Scientist: The target is ribonuclease VapC from Actinomycetota: MTTAAQTRPVLVDTNVASYMLVRSGEQRALWSEHLLGRVLVIAVQTRVELLALPLTNNWGERKANRLVETLEGLPVVPVDVEVQQRYVALSAWGRRTGHAIGQPAQVADRWIAATALAHDLELATQDGHFDGIPDLKRLPAV

The starting nanobody, numbered sequentially along its chain, is: QVQLVETGGGLVQPGGSLRLSCTASGFTFSTQSTTWYRQAPGKQRELVAVIGAVDDDTNYTDSVRGRFTISRDNTKNMVYLQMNSLKPEDTAVYYCNVLFQDSWGQGTQVTVSS

Predicted structure:
Amino acid sequence: MTTAAQTRPVLVDTNVASYMLVRSGEQRALWSEHLLGRVLVIAVQTRVELLALPLTNNWGERKANRLVETLEGLPVVPVDVEVQQRYVALSAWGRRTGHAIGQPAQVADRWIAATALAHDLELATQDGHFDGIPDLKRLPAV
Amino acid sequence: QVQLVETGGGLVQPGGSLRLSCTASGFTFSTQSTTWYRQAPGKQRELVAVIGAVDDDTNYTDSVRGRFTISRDNTKNMVYLQMNSLKPEDTAVYYCNVLFQDSWGQGTQVTVSS
Repeated sequence: MTTAAQTRPVLVDTNVASYMLVRSGEQRALWSEHLLGRVLVIAVQTRVELLALPLTNNWGERKANRLVETLEGLPVVPVDVEVQQRYVALSAWGRRTGHAIGQPAQVADRWIAATALAHDLELATQDGHFDGIPDLKRLPAV
Repeated sequence: QVQLVETGGGLVQPGGSLRLSCTASGFTFSTQSTTWYRQAPGKQRELVAVIGAVDDDTNYTDSVRGRFTISRDNTKNMVYLQMNSLKPEDTAVYYCNVLFQDSWGQGTQVTVSS
């Protein structure tokens, strides 16, 4: 009965996804090992942020095409009504409590948190902006 | 359905070399972040080497850096692990896997005996 939690997908935030797909270095190996055996998914917000990288960093056509092809194979959690409702609730809660997730600058993280909450997914992140959000499940730290 | 098949293992003496191959059905390696893992008896699987999806950059666990090389041949749809200067502590079953799949092959046994 308890093994279902170990087989549920993990939502990776944009930074973790970037480390694993785009950025070279030590963080890629760390996150690959930490997420060993898990099925990974991303939010729509993360997909859009990753698709923007070739344009904002002036990548060559070959590298840009490889990223697009990689992302076509990556499961994306859609922005359904449940995600939208969680986003609205997070905005109101964050404004009311002073939590960073409610700040205008944190729109991207708010969509990611809303996606995790709406679908009861563990979130893999190094970002402290997700700390203290009620009911948000965090993957244990490395 | 993605399936991965590891080949190339065997028995070698310390200091020897082996080249492991990973083949796949159901996808192509050309845009996949691919990782070699190993599992020694009684231990958890550990990362050995990774090759990035977008830029072909590689990374290695410290114990194999300089001795092992991961590579990808997109024309053959294969990923390799070249293992040189093998040590007894490299004895393990070796597996390849891709970042966003939860499917494992049977692995290939590498045995380095003195």

Colleague: Every structure and binding effect here is a computer prediction, not a measurement.

Scientist: What does lysine in place of the binder's Val54, in CDR2, do?

Colleague: It is predicted to bind worse. Valine rests against the target's Trp59, Lys63 and Leu67. A positive charge may suit that partly greasy, partly basic patch poorly, but the variant has no reliable pose.

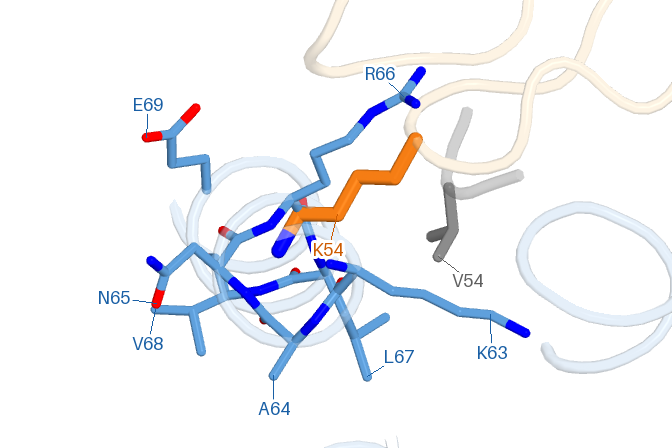
Lysine in place of Val54, overlaid on the earlier pose near target Lys63, Arg66 and Leu67, with the old side chain gray, the new orange and the target blue. These views use one predicted model apiece and draw its polar contacts as dashes; the text follows the consensus of the predictions, so the two can differ.

Scientist: And tryptophan in place of neighboring Asp56?

Colleague: That is expected to reduce affinity. Aspartate forms a salt bridge with the target's Arg66, which tryptophan cannot replace. The new binding geometry is uncertain.

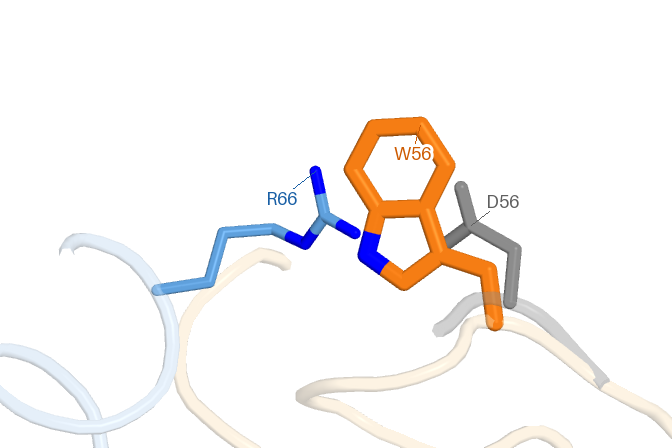
Tryptophan in place of Asp56, with target Arg66.

Scientist: How about arginine in place of Asn59, also in CDR2?

Colleague: It scores below the incumbent, still the starting design. Asparagine hydrogen-bonds to the backbone of target Gly25. Arginine may be too long for that, though no dependable pose emerges.

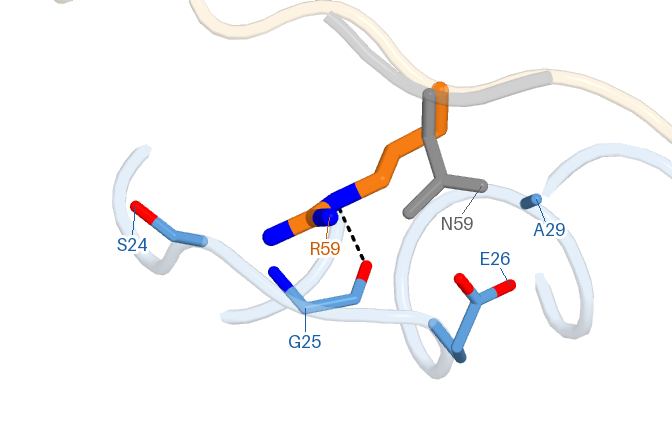
Arginine in place of Asn59, with target Gly25 and Glu26.

Scientist: What about aspartate in place of CDR2's Gly52?

Colleague: A predicted loss. Glycine only grazes the target's Arg28 and Arg66. An acid might seem suited to them, but the variant cannot be placed with confidence, leaving the cause open.

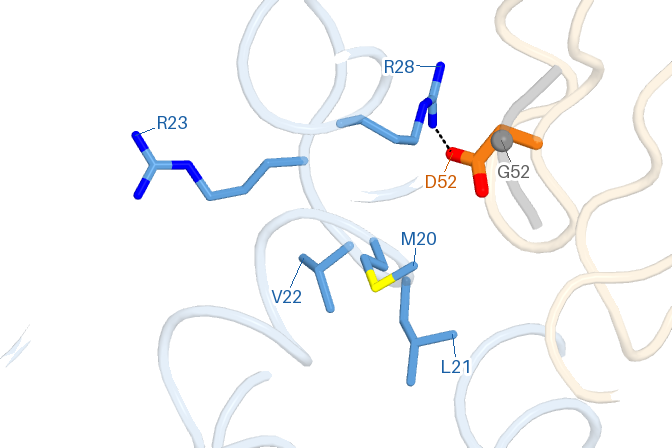
Aspartate in place of Gly52, with target Met20, Leu21 and Arg28.

Scientist: In CDR1, does alanine in place of Ser30 matter?

Colleague: It scores about level, so serine stays. A backbone hydrogen bond to target Arg66 fades, while binder Arg65 gains a salt bridge with target Glu26, perhaps compensating.

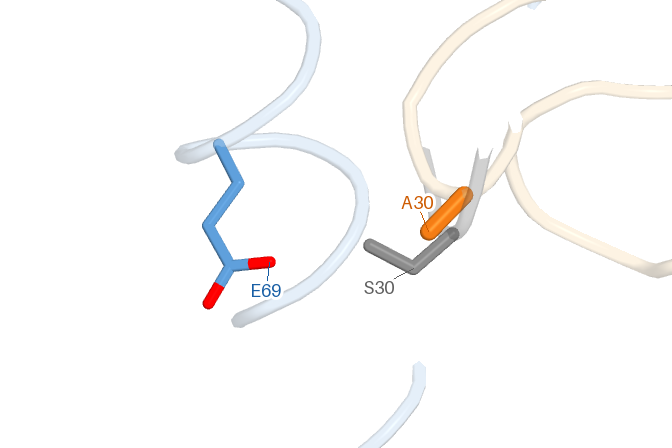
Alanine in place of Ser30, with target Glu69.

Scientist: And isoleucine in place of Ser33, in the same loop?

Colleague: That is expected to enhance affinity, and it becomes the incumbent. Serine hardly reaches target Met20, whereas isoleucine packs against Met20 and Leu21. Covering those hydrophobic side chains probably outweighs binder Phe100 losing touch with target Leu40.

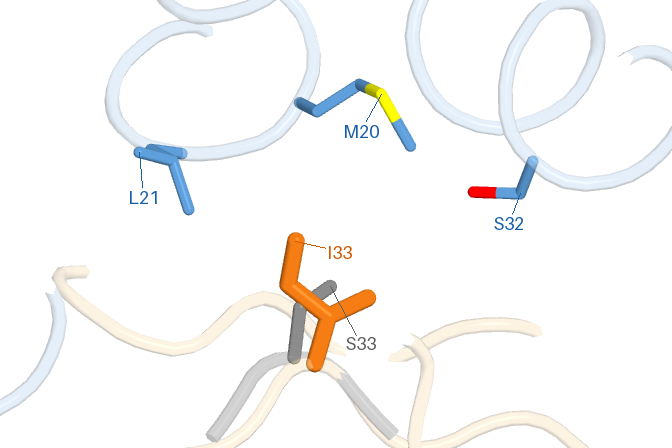
Isoleucine in place of Ser33, with target Met20 and Leu21.

Scientist: With that kept, what about serine in place of Gly52?

Colleague: It is predicted to bind far worse. Glycine had little contact to lose, and the variant's pose is unreliable, so the contacts offer no explanation.

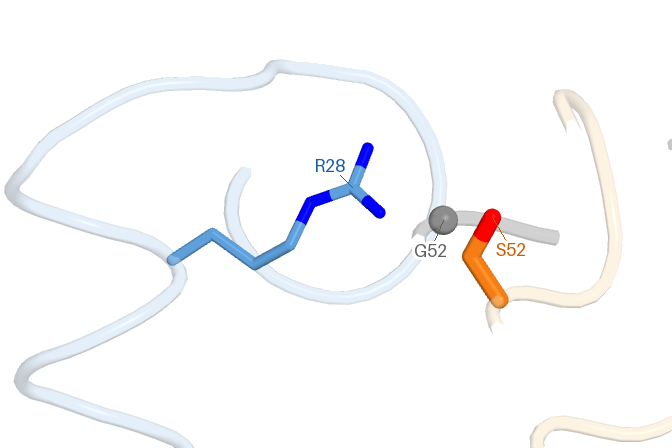
Serine in place of Gly52, with target Arg28.

Scientist: What comes of tyrosine in place of CDR1's Thr31?

Colleague: Predicted affinity hardly changes, and threonine remains. Tyrosine keeps the packing against target Glu69, adds Arg66 and has a backbone hydrogen bond to Thr70. Elsewhere, contacts with target Ser32 and Leu40 merely pass between binder residues.

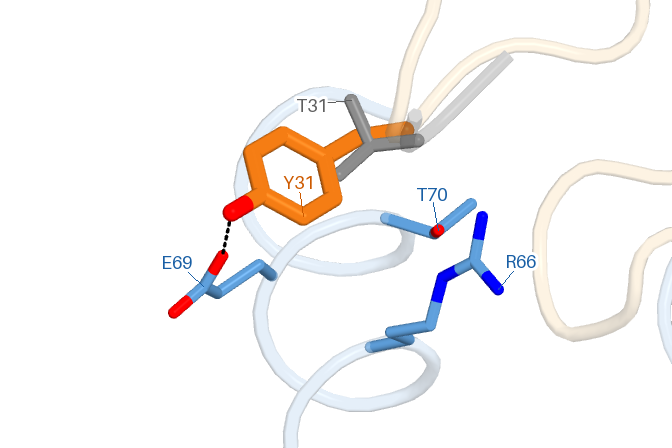
Tyrosine in place of Thr31, with target Arg66, Glu69 and Thr70.

Scientist: And serine in place of Asn59?

Colleague: It scores much like the incumbent and is not kept. Serine gives up packing against target Gly25 but retains the hydrogen bond to its backbone, suggesting a short polar side chain suffices.

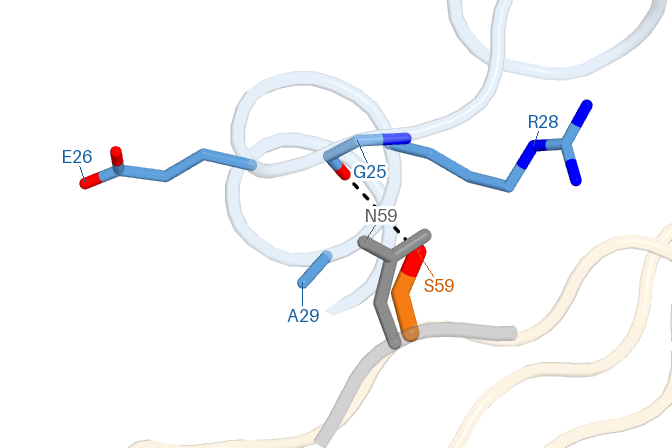
Serine in place of Asn59, with target Gly25 and Ala29.

Scientist: How does tyrosine in place of CDR2's Asp55 fare?

Colleague: It is expected to reduce affinity. Removing the salt bridge to target Arg28 is the likely cost, although the model cannot settle on a pose.

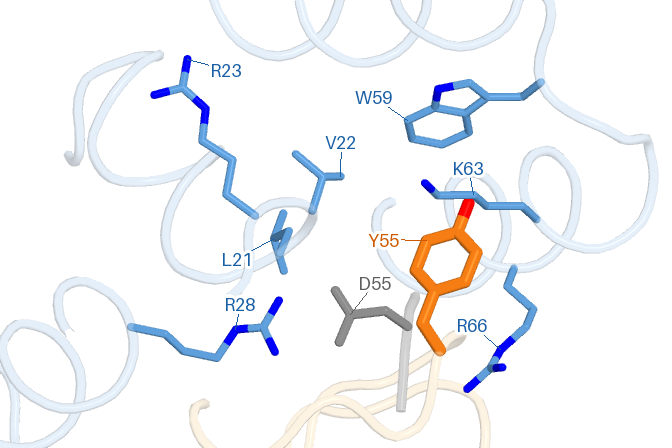
Tyrosine in place of Asp55, overlaid on the earlier pose near target Arg28 and Arg66.

Scientist: What about tyrosine in place of Gly52?

Colleague: A large predicted gain makes this the new incumbent. Where glycine offered almost nothing, tyrosine lies against target Met20 and Arg28 and hydrogen-bonds to Ser32. The ring apparently fills a gap and carries its hydroxyl to a partner. Nearby contacts shift too: binder Val54 gains target Arg66, while binder Ile33 loses target Leu21.

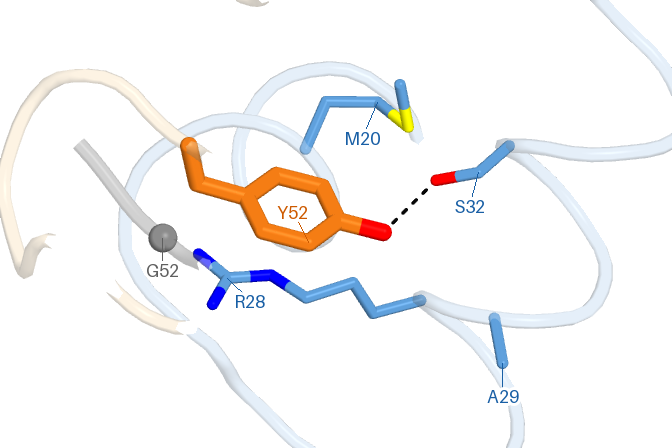
Tyrosine in place of Gly52, with target Met20, Arg28 and Ser32.

Scientist: Turning to CDR3, what does phenylalanine in place of Leu99 do?

Colleague: It is predicted to bind better and is carried forward. Leucine packs against target Leu40, with a hydrogen bond between their backbones. Phenylalanine keeps both and also reaches Met20, Ser32, Leu35 and Leu36. It seems to fill this largely hydrophobic patch better, although binder Tyr52 gives up target Met20.

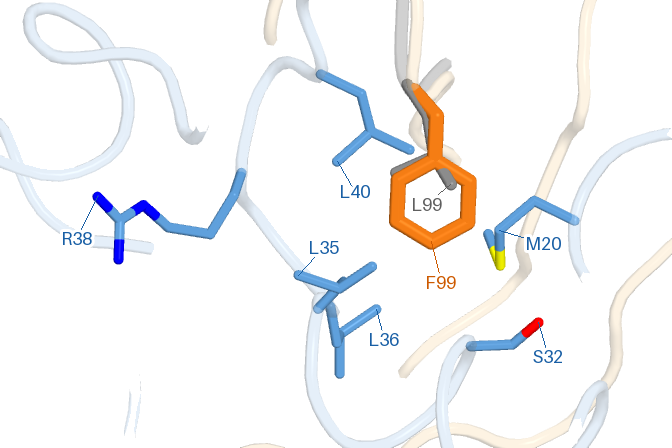
Phenylalanine in place of Leu99, with target Met20, Leu35, Leu36 and Leu40.

Scientist: And glutamate in place of Thr35, in CDR1?

Colleague: That scores far below the incumbent. Threonine just brushes target Leu36, and glutamate just brushes Ser32. Framework Arg45 of the binder loses its packing and hydrogen bond with Leu36. An unpaired charge beside hydrophobic surface may be the trouble.

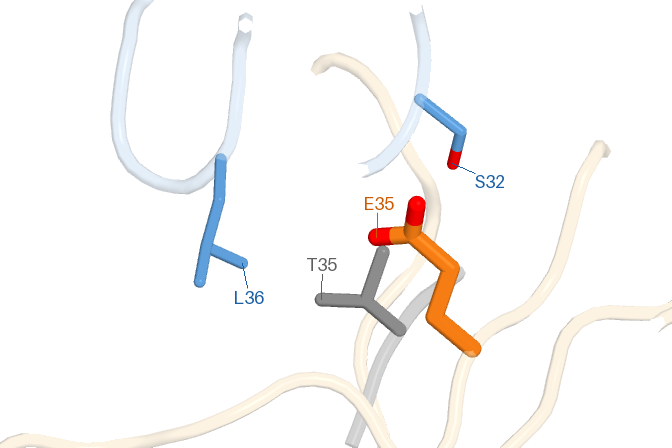
Glutamate in place of Thr35, with target Ser32 and Leu36.

Scientist: What happens with methionine in place of Phe99?

Colleague: There is no clear predicted change, so phenylalanine stays. Methionine drops target Ser32 and Leu36 but keeps Met20, Leu35, Leu40 and the backbone bond, while binder Tyr52 regains Met20. Hydrophobic reach seems to matter more than aromaticity.

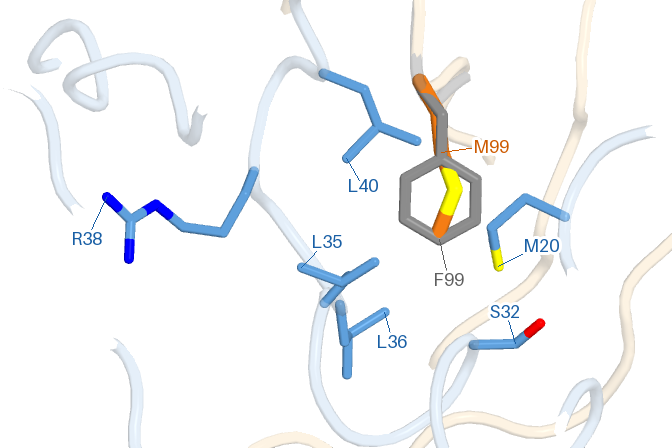
Methionine in place of Phe99, with target Met20, Leu35 and Leu40.

Scientist: How about tyrosine in place of CDR2's Ala53?

Colleague: A large predicted loss. Tyrosine keeps alanine's backbone bond to target Arg66, adds packing against Arg66 and Glu69, and hydrogen-bonds to Glu69. However, binder positions 31, 53 and 54 all lose their packing against target Thr70, suggesting that the bulk displaces the loops.

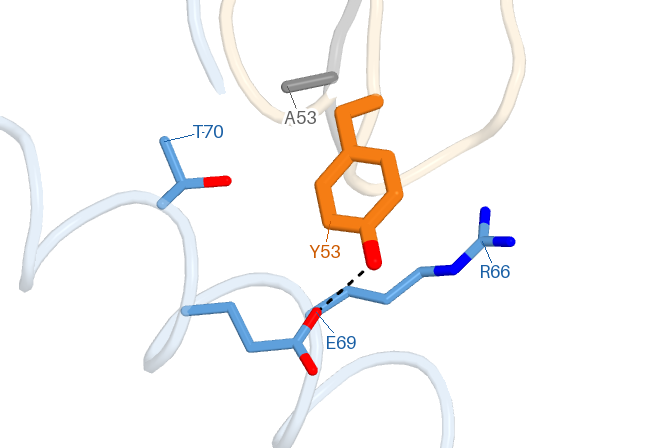
Tyrosine in place of Ala53, with target Arg66, Glu69 and Thr70.

Scientist: And serine in place of CDR3's Phe100?

Colleague: It is predicted to bind worse. The ring sits against target Leu21, Thr70 and Leu74, whereas serine only skims Leu74 and nearby residues, probably leaving that surface poorly covered.

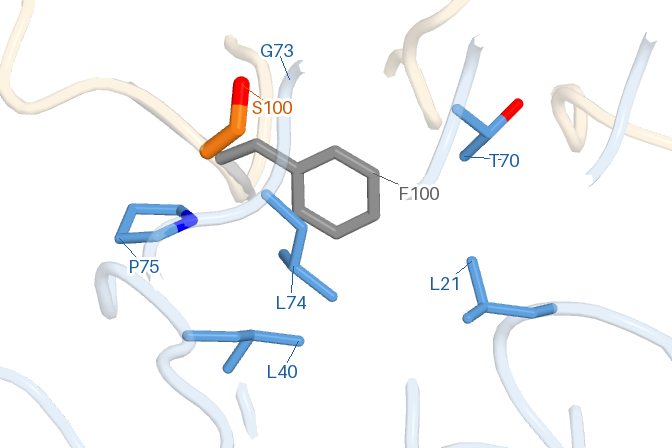
Serine in place of Phe100, with target Leu21, Thr70 and Leu74.

Scientist: What does valine in place of Tyr52 do?

Colleague: It is expected to reduce affinity sharply. Valine still touches target Arg28 and adds Leu21, but the hydrogen bond to Ser32 disappears. Tyrosine's reach and hydroxyl may both matter, and this mutation cannot separate them.

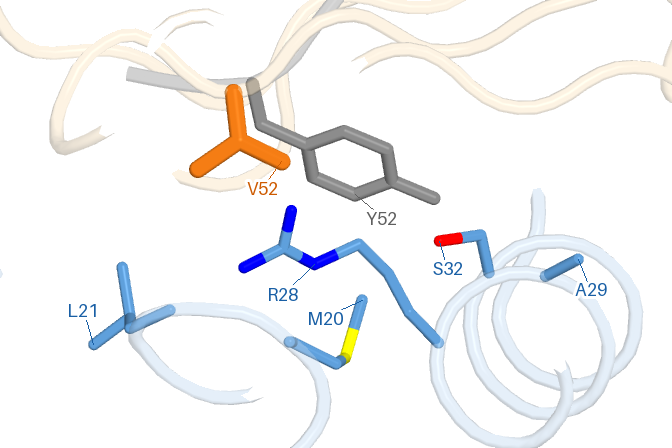
Valine in place of Tyr52, with target Leu21, Arg28 and Ser32.

Scientist: And tyrosine in place of Phe100?

Colleague: It scores below the incumbent. The ring keeps target Thr70 and Leu74 but loses Leu21, and binder Thr31 and Ala53 slip off Thr70. The added hydroxyl seems to fit this site poorly.

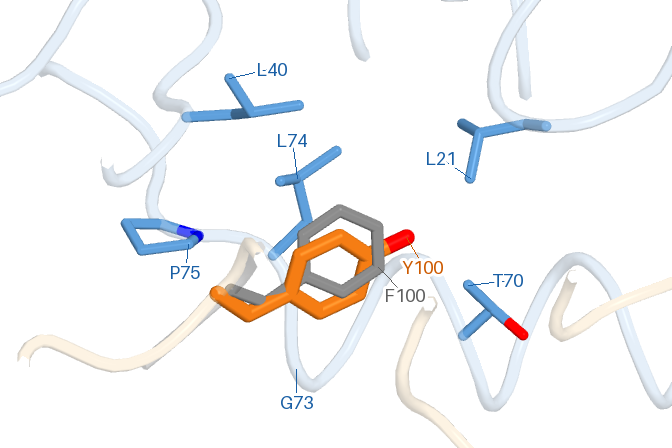
Tyrosine in place of Phe100, with target Leu21, Thr70 and Leu74.

Scientist: Which design comes out best overall?

Colleague: The one carrying Ile33, Tyr52 and Phe99. It is predicted to bind far better than the start, with a confidently modelled interface: QVQLVETGGGLVQPGGSLRLSCTASGFTFSTQITTWYRQAPGKQRELVAVIYAVDDDTNYTDSVRGRFTISRDNTKNMVYLQMNSLKPEDTAVYYCNVFFQDSWGQGTQVTVSS

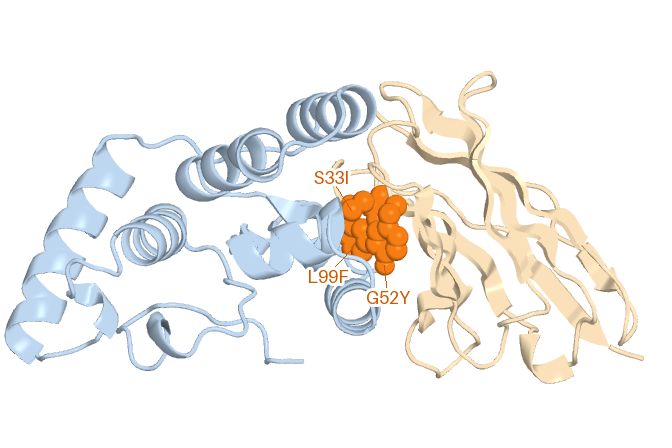
The final complex, with the target pale blue, the binder pale orange and side chains that differ from the start as orange spheres.

Scientist: So what does this target want from a binder?

Colleague: The predictions favor hydrophobic coverage of the target's Met20, Leu21, Leu35, Leu36, Leu40 and Leu74. On the binder, that means isoleucine at 33, phenylalanine or methionine at 99, and phenylalanine at 100, with framework Tyr37, Arg45 and Leu47 against target Leu36. Binder position 52 favors tyrosine, which spans target Arg28 and Ser32.

They also favor keeping binder Asp55 and Asp56 paired with target Arg28 and Arg66, Ala53 small, Val54 hydrophobic, and position 59 short and polar. They argue against glutamate at 35, lysine at 54, arginine at 59, bulk at 53, aromatics replacing those aspartates, short side chains at 52 and hydroxyl-bearing ones at 100.